Minibinder variants against a cyclic nucleotide-binding domain protein

A tryptophan on a helix was the most distinctive residue of the site, which also took in hydrophobic strands and arginine-bearing loops. The target was a cyclic nucleotide-binding domain-containing protein from the Terrabacteria group, and the binder was a helical minibinder of 64 residues. Every structure and binding outcome here came from computation rather than experiment.

Target sequence: MTLTHDRRVELIGGCPLFHGLDAAGLAAVAAAAIEVEFPAERVIARQGEIGTGFFVVVDGTVRVIRDGIVVAHLGPGEFFGELSLLDGGPRVAQVVADGPSRCLALASWDFERVLREEPGVALSVLRVVAGRLREVTSDHRT

Starting binder sequence: MDPELREFLDAFFARHDKNDETMYLVKGFLKKEAASSPRARRLYEKLDFLFEVNRPAFHAFLAE

Backbone model:
């Protein structure tokens, strides 16, 4: 309950997956998200396990670990778990809180519900995914 | 583990993968619902204690 609706919308709208949403779509996704807090060194996601959440860092920093090696640190406004929302596949990396951290999280089951209730959100997400696919296939032209 | 919490978690994880990440999301959901649901408040408090204080029991549940 510490984040305002406007702040939640700002954080969600800054994520590429949701960039094209209109105000109603952003409000729906933002309303479905929940705040989650982690003490320092808490494992948030484990490599190889099925991912169930998309997380945007609100406060603090998390580190991304792949095969035992820290490959990234993510701070406020940065995110992880986007692909898990789309395909429900296993995490390719572990995520651990560096210090006390807070995230805005969107569970896969809440995302699915939003897509069913707000078809415009689903269409916007499909357009983003299609654009990414076009970028990947255009690499084959060079 | 508290029988009410156990029943809730067993029912939930019948449909979802049992792991730390999902438990965080369940806890967050219960926290949000606690303002309007006495049952959610009870479950949240029990889950929070298990998750934050009784870590061995929490990990034992995940390993089942």
């Amino acid at each position: 309950m510490t984040l305002t609706h406007d702040r939640r919308v700002e954080l969600i709208g800054g994520c590429p997956l949701f960039h094209g949403l209109d105000a109603a779509g952003l409000a729906a996704v933002a309303a479905a998200a929940i705040e989650v807090e982690f003490p320092a060194e808490r494992v948030i996601a484990r490599q190889g396990e099925i991912g169930t959440g998309f997380f945007v860092v609100v406060d603090g920093t998390v580190r991304v670990i792949r095969d035992g090696i820290v490959v990234a640190h993510l701070g406020p406004g940065e995110f992880f778990g986007e692909l898990s929302l789309l395909d429900g596949g296993p995490r390719v990396a572990q995520v651990v809180a560096d210090g006390p951290s807070r995230c805005l999280a969107l569970a896969s089951w809440d995302f699915e519900r939003v897509l069913r209730e707000e078809p415009g959100v689903a269409l916007s997400v499909l357009r983003v995914v299609a654009g990414r696919l076009r970028e990947v296939t255009s690499d084959h032209r060079t | 583990m508290d029988p009410e919490l156990r029943e809730f978690l067993d029912a939930f994880f019948a449909r979802h993968d049992k792991n730390d990440e999902t438990m965080y999301l369940v806890k967050g959901f219960l926290k949000k619902e606690a303002a309007s649901s006495p049952r959610a408040r009870r479950l949240y408090e029990k889950l929070d204690f298990l998750f934050e204080v009784n870590r061995p029991a929490f990990h034992a549940f995940l390993a089942e």

Each mutant was made from, and compared with, the best design up to that point, called the parent sequence.

In simulations of the complex, the Asn19 to Arg mutant was predicted to bind less favorably than the parent sequence. Asn19, in the loop between the binder's first two helices, had hydrogen-bonded to the backbone of target Ile50. The mutant could not be placed reliably on the target. Arginine may be too long to serve a backbone group that sits within reach of a short amide.

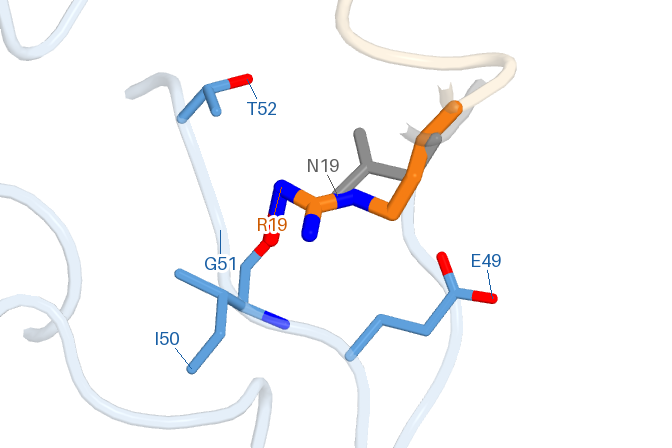
Binder Asn19 to Arg, with the old side chain in gray, the new one in orange, and target Glu49, Ile50, Gly51 and Thr52 in blue. The close-ups each come from a single predicted structure, whose polar contacts are dashed; some don't hold up in repeat predictions, and the text doesn't count them.

By the model's reckoning, the mutant with His16 to Arg and Glu21 to Gln was a weaker binder than the parent sequence. His16, in the binder's loop, had rested against target Trp109. Glu21, on helix 2, had hydrogen-bonded to the backbone of target Thr52 and Gly53 and formed a salt bridge with Arg91. The new pose was uncertain. Neutral glutamine cannot keep that salt bridge, although either substitution could have caused the decline.

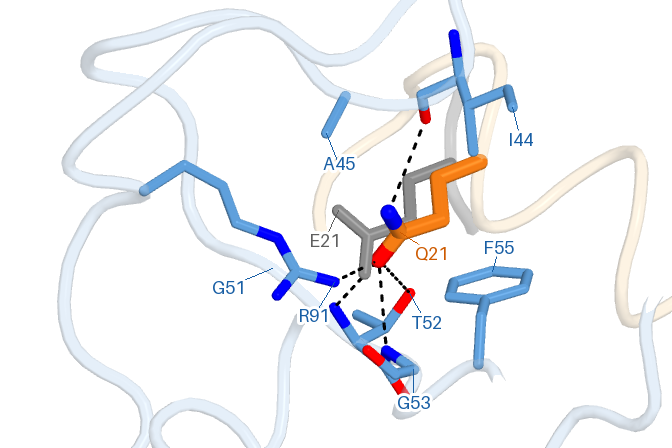
Binder Glu21 to Gln, near target Gly51, Thr52, Gly53, Phe55 and Arg91.

Together, Asp20 to Trp and Lys32 to Tyr pushed predicted binding downward. Both lay on helix 2, where Asp20 had formed a salt bridge with target Arg46 and Lys32 had hydrogen-bonded to the backbone of target Ala31. No dependable complex emerged. Bulky rings may have fitted these polar spots poorly, but their effects could not be separated.

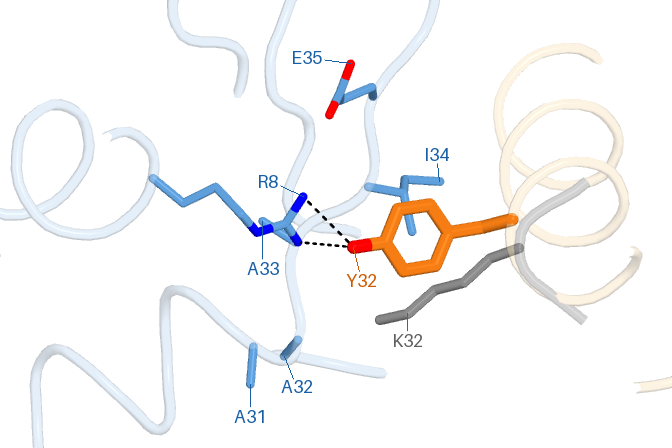
Binder Lys32 to Tyr, beside target Arg8 and the stretch from Ala31 to Glu35.

The binder with Asn19 to His was a much weaker predicted hit than the parent sequence. The model gave it no trustworthy position, so the fate of the hydrogen bond to target Ile50 was unknown. Histidine can form hydrogen bonds too, which suggested that the size and geometry of asparagine mattered beyond polarity alone.

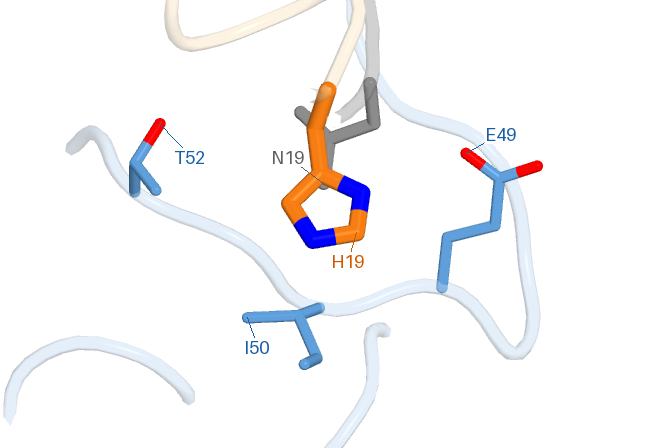
Binder Asn19 to His, with target Glu49, Ile50 and Thr52.

Tyr24 to Phe and Lys32 to Arg were evaluated together, and this mutant was predicted to bind about as strongly as the parent sequence. On helix 2, Phe24 still lay against target Phe38 and Arg42 but lacked the hydroxyl that had bonded to Arg42. Arg32 bonded to the target backbone from Ala31 through Ala33 and touched Ile34, while staying near the like-charged Arg8. Binder Phe51 also settled against target Arg42. Gains and losses may have cancelled, and neither substitution was kept.

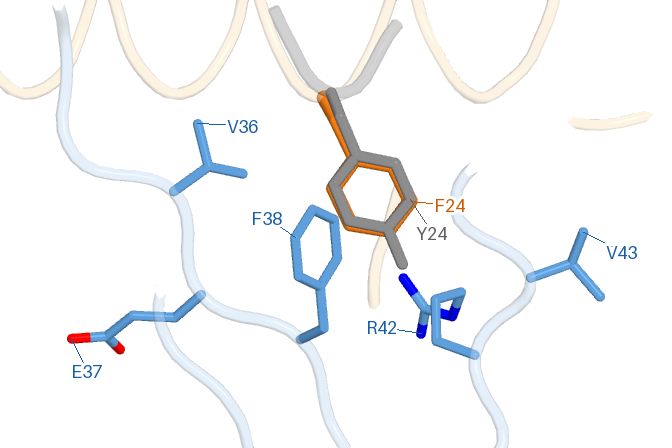
Binder Tyr24 to Phe, near target Val36, Phe38 and Arg42.

Relative to the parent sequence, the mutant with Gly28 to Lys and Phe51 to Arg was expected to bind worse. Gly28 on helix 2 had only grazed target Ile34 and Glu35, as had Phe51 on helix 3 with target Arg42. The mutant's placement was unresolved. Lysine may have crowded the target strand, or the new arginine may have repelled Arg42.

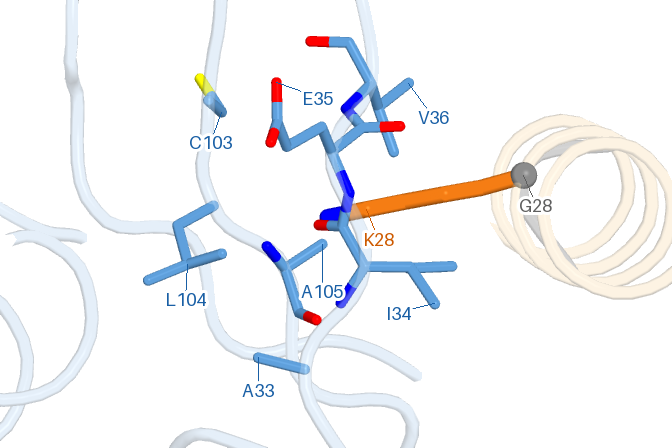
Binder Gly28 to Lys, overlaid on the parent's pose near target Ile34, Glu35, Val36 and Ala105.

In the simulated complex, the Phe51 to Met mutant was predicted to bind far more favorably than the parent sequence. Methionine made only glancing contact with target Arg42, just as phenylalanine had, so the contacts did not explain the gain. A flexible side chain might have settled better within the binder itself. Met51 was carried forward.

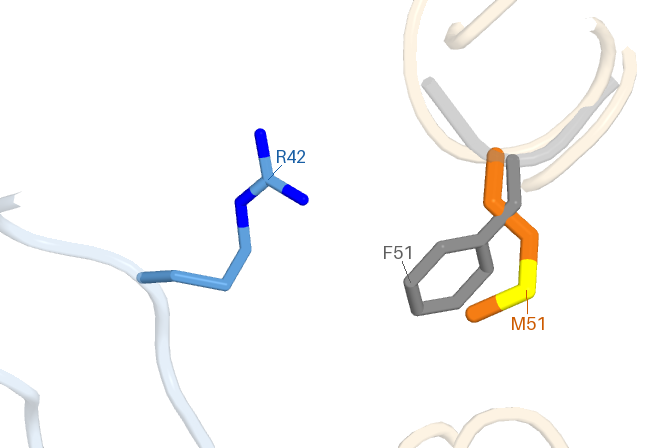
Binder Phe51 to Met, with target Arg42.

As the model judged it, the mutant with Asp20 to Glu and Arg55 to Thr was a far weaker binder than the parent sequence. Glu20 kept the salt bridge with target Arg46 and no longer sat close to the negative Glu49. On helix 4, Arg55 had leaned on target Arg42 despite their like charges, whereas Thr55 made no lasting contact. That loss seemed the likelier cause, though it was not tested alone.

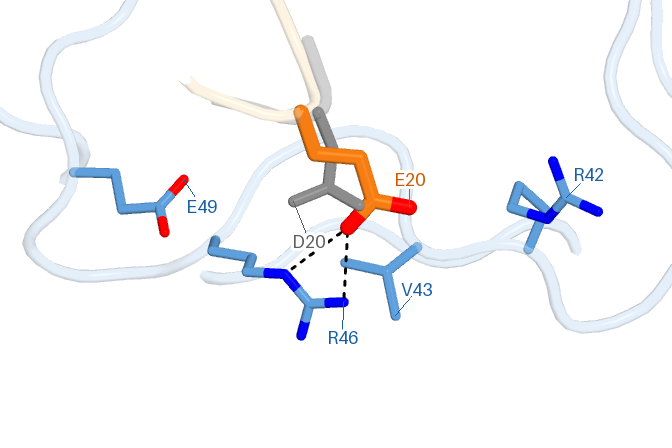
Binder Asp20 to Glu, near target Arg42, Val43, Arg46 and Glu49.

Phe29 to Arg with Arg55 to Pro left predicted binding basically where it was. Arg29, on helix 2, kept a faint contact with target Ile34 and also brushed Trp109. Pro55 stayed against target Arg42 without the charge conflict. Binder Glu21 gained hydrogen bonds to target Ile44 and Thr52, and the backbone of Met51 bonded to target Arg42. The added contacts brought no clear benefit, and the parent sequence was retained.

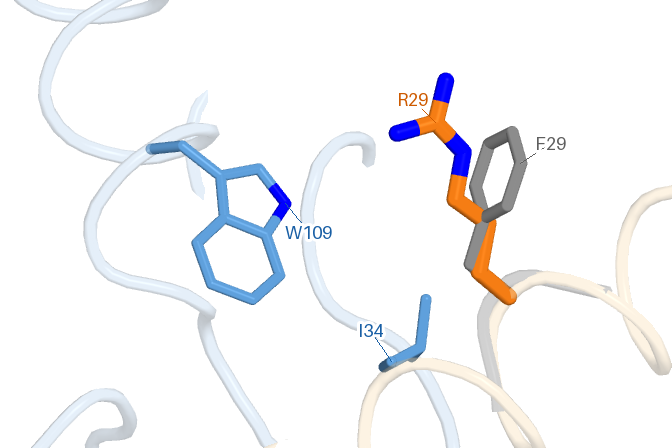
Binder Phe29 to Arg, beside target Ile34 and Trp109.

The binder with Thr22 to Ser was computed to be a hit comparable to the parent sequence. Thr22, on helix 2, had hydrogen-bonded to target Thr52 and touched Trp109. Serine touched both without that bond, suggesting that the bond mattered little so long as a small residue filled the space. Thr22 stayed.

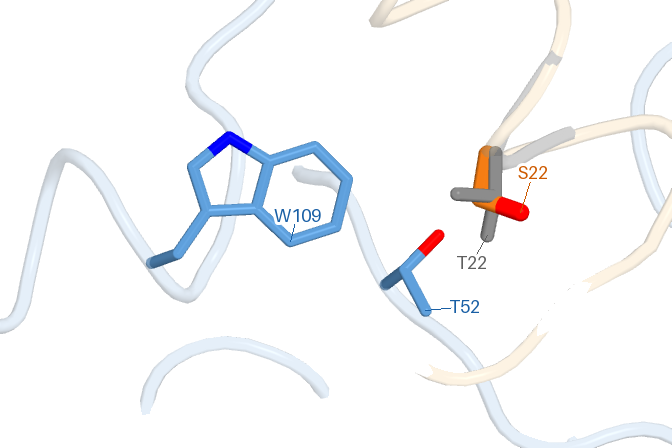
Binder Thr22 to Ser, with target Thr52 and Trp109.

Asn19 to Thr was evaluated with Arg55 to Pro, and this mutant was predicted to bind much more weakly than the parent sequence. Its pose was too uncertain to show whether the contacts with target Ile50 and Arg42 survived. Pro55 had been tolerated alongside Arg29, while every replacement of Asn19 had fared badly, so suspicion fell on the shorter, branched threonine.

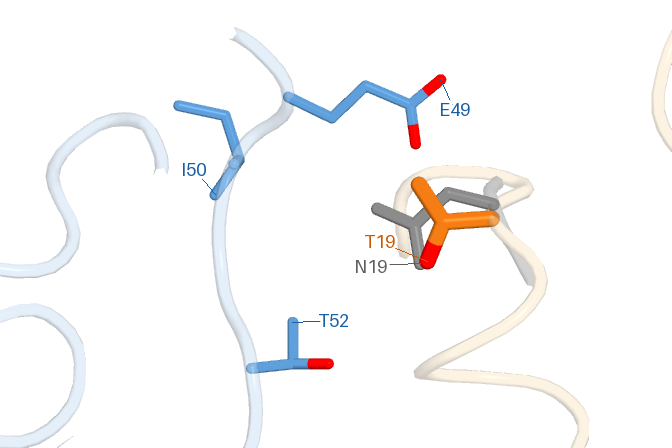
Binder Asn19 to Thr, near target Glu49, Ile50 and Thr52.

Compared with the parent sequence, the mutant with Phe12 to Pro and Glu52 to Asp was expected to bind worse. Phe12, on helix 1, had lain against target Trp109, and proline gave up that contact. Asp52, on helix 3, preserved the salt bridge with target Arg42. Elsewhere, binder Lys32 lost a backbone bond to target Ala33, and binder Asp20 was no longer near target Glu49. Lost aromatic packing or a helix distorted by proline was a plausible but unproven cause.

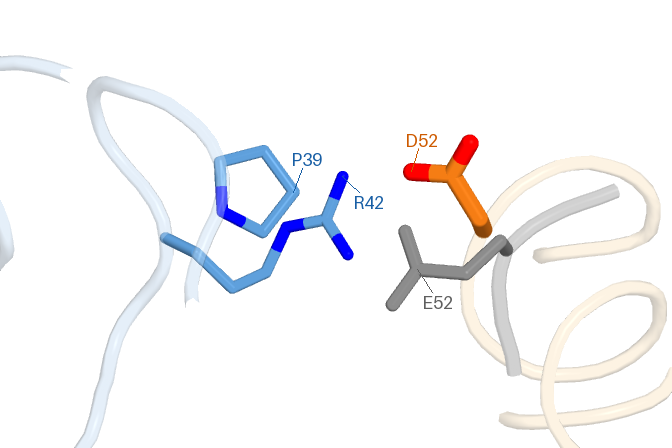
Binder Glu52 to Asp, beside target Pro39 and Arg42.

Asp20 to Glu combined with Phe29 to Arg pushed modelled binding upward. Glu20 held the salt bridge with target Arg46 while avoiding Glu49, and Arg29 lightly touched target Ile34, Trp109 and the acidic Asp110. A better charge match may have helped, though neither substitution could be credited alone. Each had appeared before without a gain, paired with a change at binder position 55, which hinted that those changes had carried a cost. Both were carried forward.

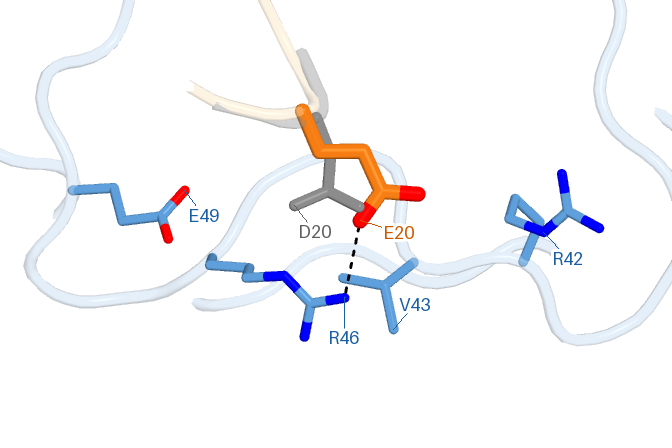
Binder Asp20 to Glu, with target Arg46 and Glu49 as well as Arg42 and Val43.

In simulations with the target, the mutant with Glu21 to Ile and Lys32 to Glu was predicted to bind far less favorably than the parent sequence. No reliable pose was found. Isoleucine's side chain could replace neither the salt bridge with target Arg91 nor the bonds to the Thr52 and Gly53 backbone. Glutamate might have suited target Arg8, but could not donate hydrogen bonds to the Ala31 and Ala33 backbone as lysine had. Either loss could have contributed.

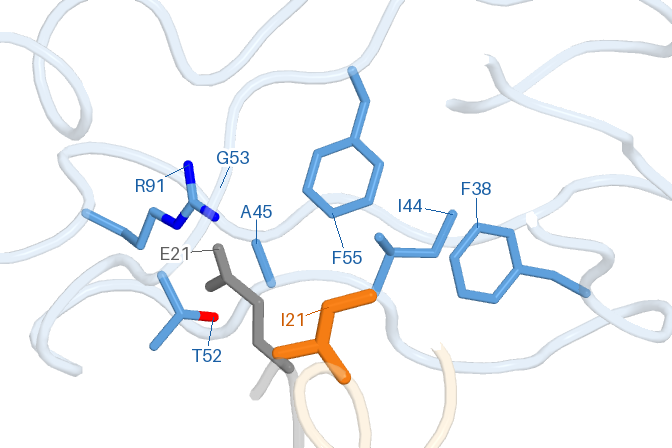
Binder Glu21 to Ile, near target Ile44, Thr52, Gly53, Phe55 and Arg91.

Thr22 to Lys with Leu25 to Gly drove predicted binding sharply downward. Leu25, on helix 2, had nestled among target Ile34, Thr52, Phe55, Ala107 and Trp109, with Thr22 alongside. Neither new residue held a steady contact, and the binder took a different pose. Glycine probably left this largely hydrophobic patch uncovered, and lysine may have been too large for the neighboring space.

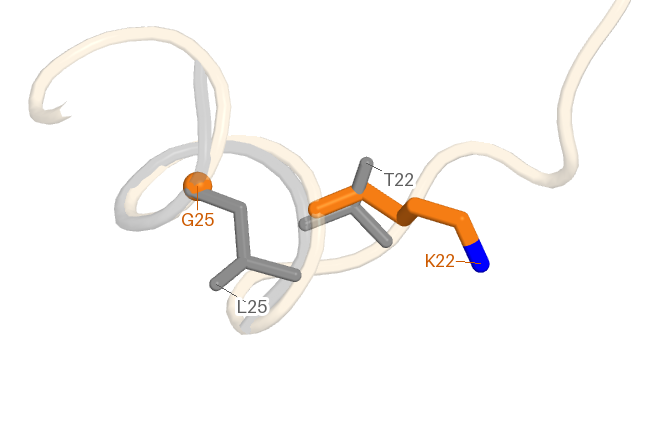
Binder Leu25 to Gly and Thr22 to Lys, with the parent overlaid on the mutant's pose and no target residue near enough to draw.

The binder with Asp17 to Pro and Glu20 to Ala was a stronger predicted hit than the parent sequence. Pro17 kept the loop's contact with target Ile50 and added Thr52, while Ala20 made no persistent contact. Proline may have stiffened the loop and offered Ile50 a more hydrophobic partner. The substitutions were not separated, but the salt bridge with target Arg46 was evidently dispensable in this setting. Both were carried forward.

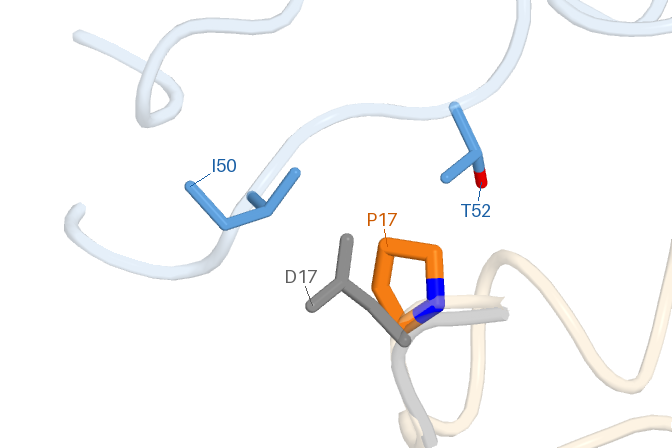
Binder Asp17 to Pro, with target Ile50 and Thr52.

Arg29 to Glu was evaluated alone, and this mutant was predicted to bind much more weakly than the parent sequence. Arginine had only skimmed target Ile34 and Trp109. Glutamate lay against Ile34 but brought its negative charge close to target Asp110, making repulsion the likely explanation.

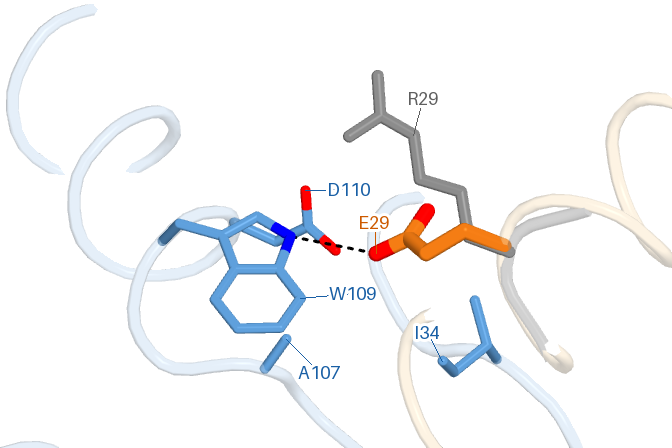
Binder Arg29 to Glu, near target Ile34, Ala107, Trp109 and Asp110.

Relative to the parent sequence, the Arg29 to Val mutant was expected to bind about the same. Val29 rested on target Ile34, and binder Leu25, Val26 and Lys32 gained contacts with target Gly53, Trp109 and Ile34, respectively. Position 29 therefore seemed not to need a positive charge, provided it avoided a negative one. Arg29 was retained.

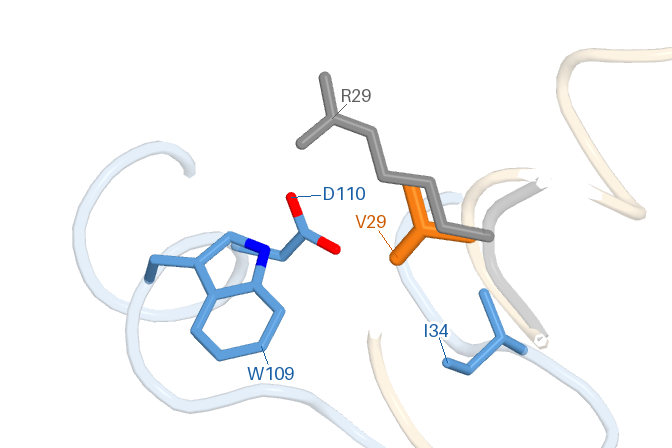
Binder Arg29 to Val, beside target Ile34, Trp109 and Asp110.

The best design overall carried Asp17 to Pro, Asp20 to Ala, Phe29 to Arg and Phe51 to Met. It was predicted to bind far better than the starting design, and its interface was modelled with confidence.

Final binder sequence: MDPELREFLDAFFARHPKNAETMYLVKGRLKKEAASSPRARRLYEKLDFLMEVNRPAFHAFLAE

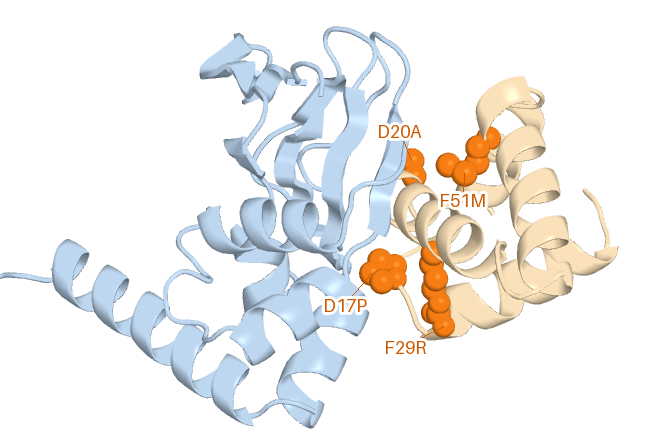
The whole final complex, with the target in pale blue, the binder in pale orange and the side chains that differ from the start as orange spheres.

The predictions favored a binder that met this target with helix 2 and the loop before it. The clearest preference was for asparagine at position 19, bonded to the backbone of target Ile50. Paired substitutions also pointed to glutamate at 21, facing target Arg91 and the Thr52 and Gly53 backbone, and to a hydrophobic residue such as leucine at 25, among target Ile34, Phe55 and Trp109. In the best design, binder Phe12, His16 and a small residue at 22 covered Trp109, while Tyr24, Glu52 and Arg55 surrounded target Arg42.

At the edges, the predictions favored methionine at binder position 51, proline at 17 together with alanine at 20, and arginine or valine at 29. They disfavored replacing Asn19 or placing an acid at 29 near target Asp110. Less certainly, because the substitutions came in pairs, they also disfavored removing the charge at 21, lysine at 22 or 28, glycine at 25, proline at 12 and threonine at 55.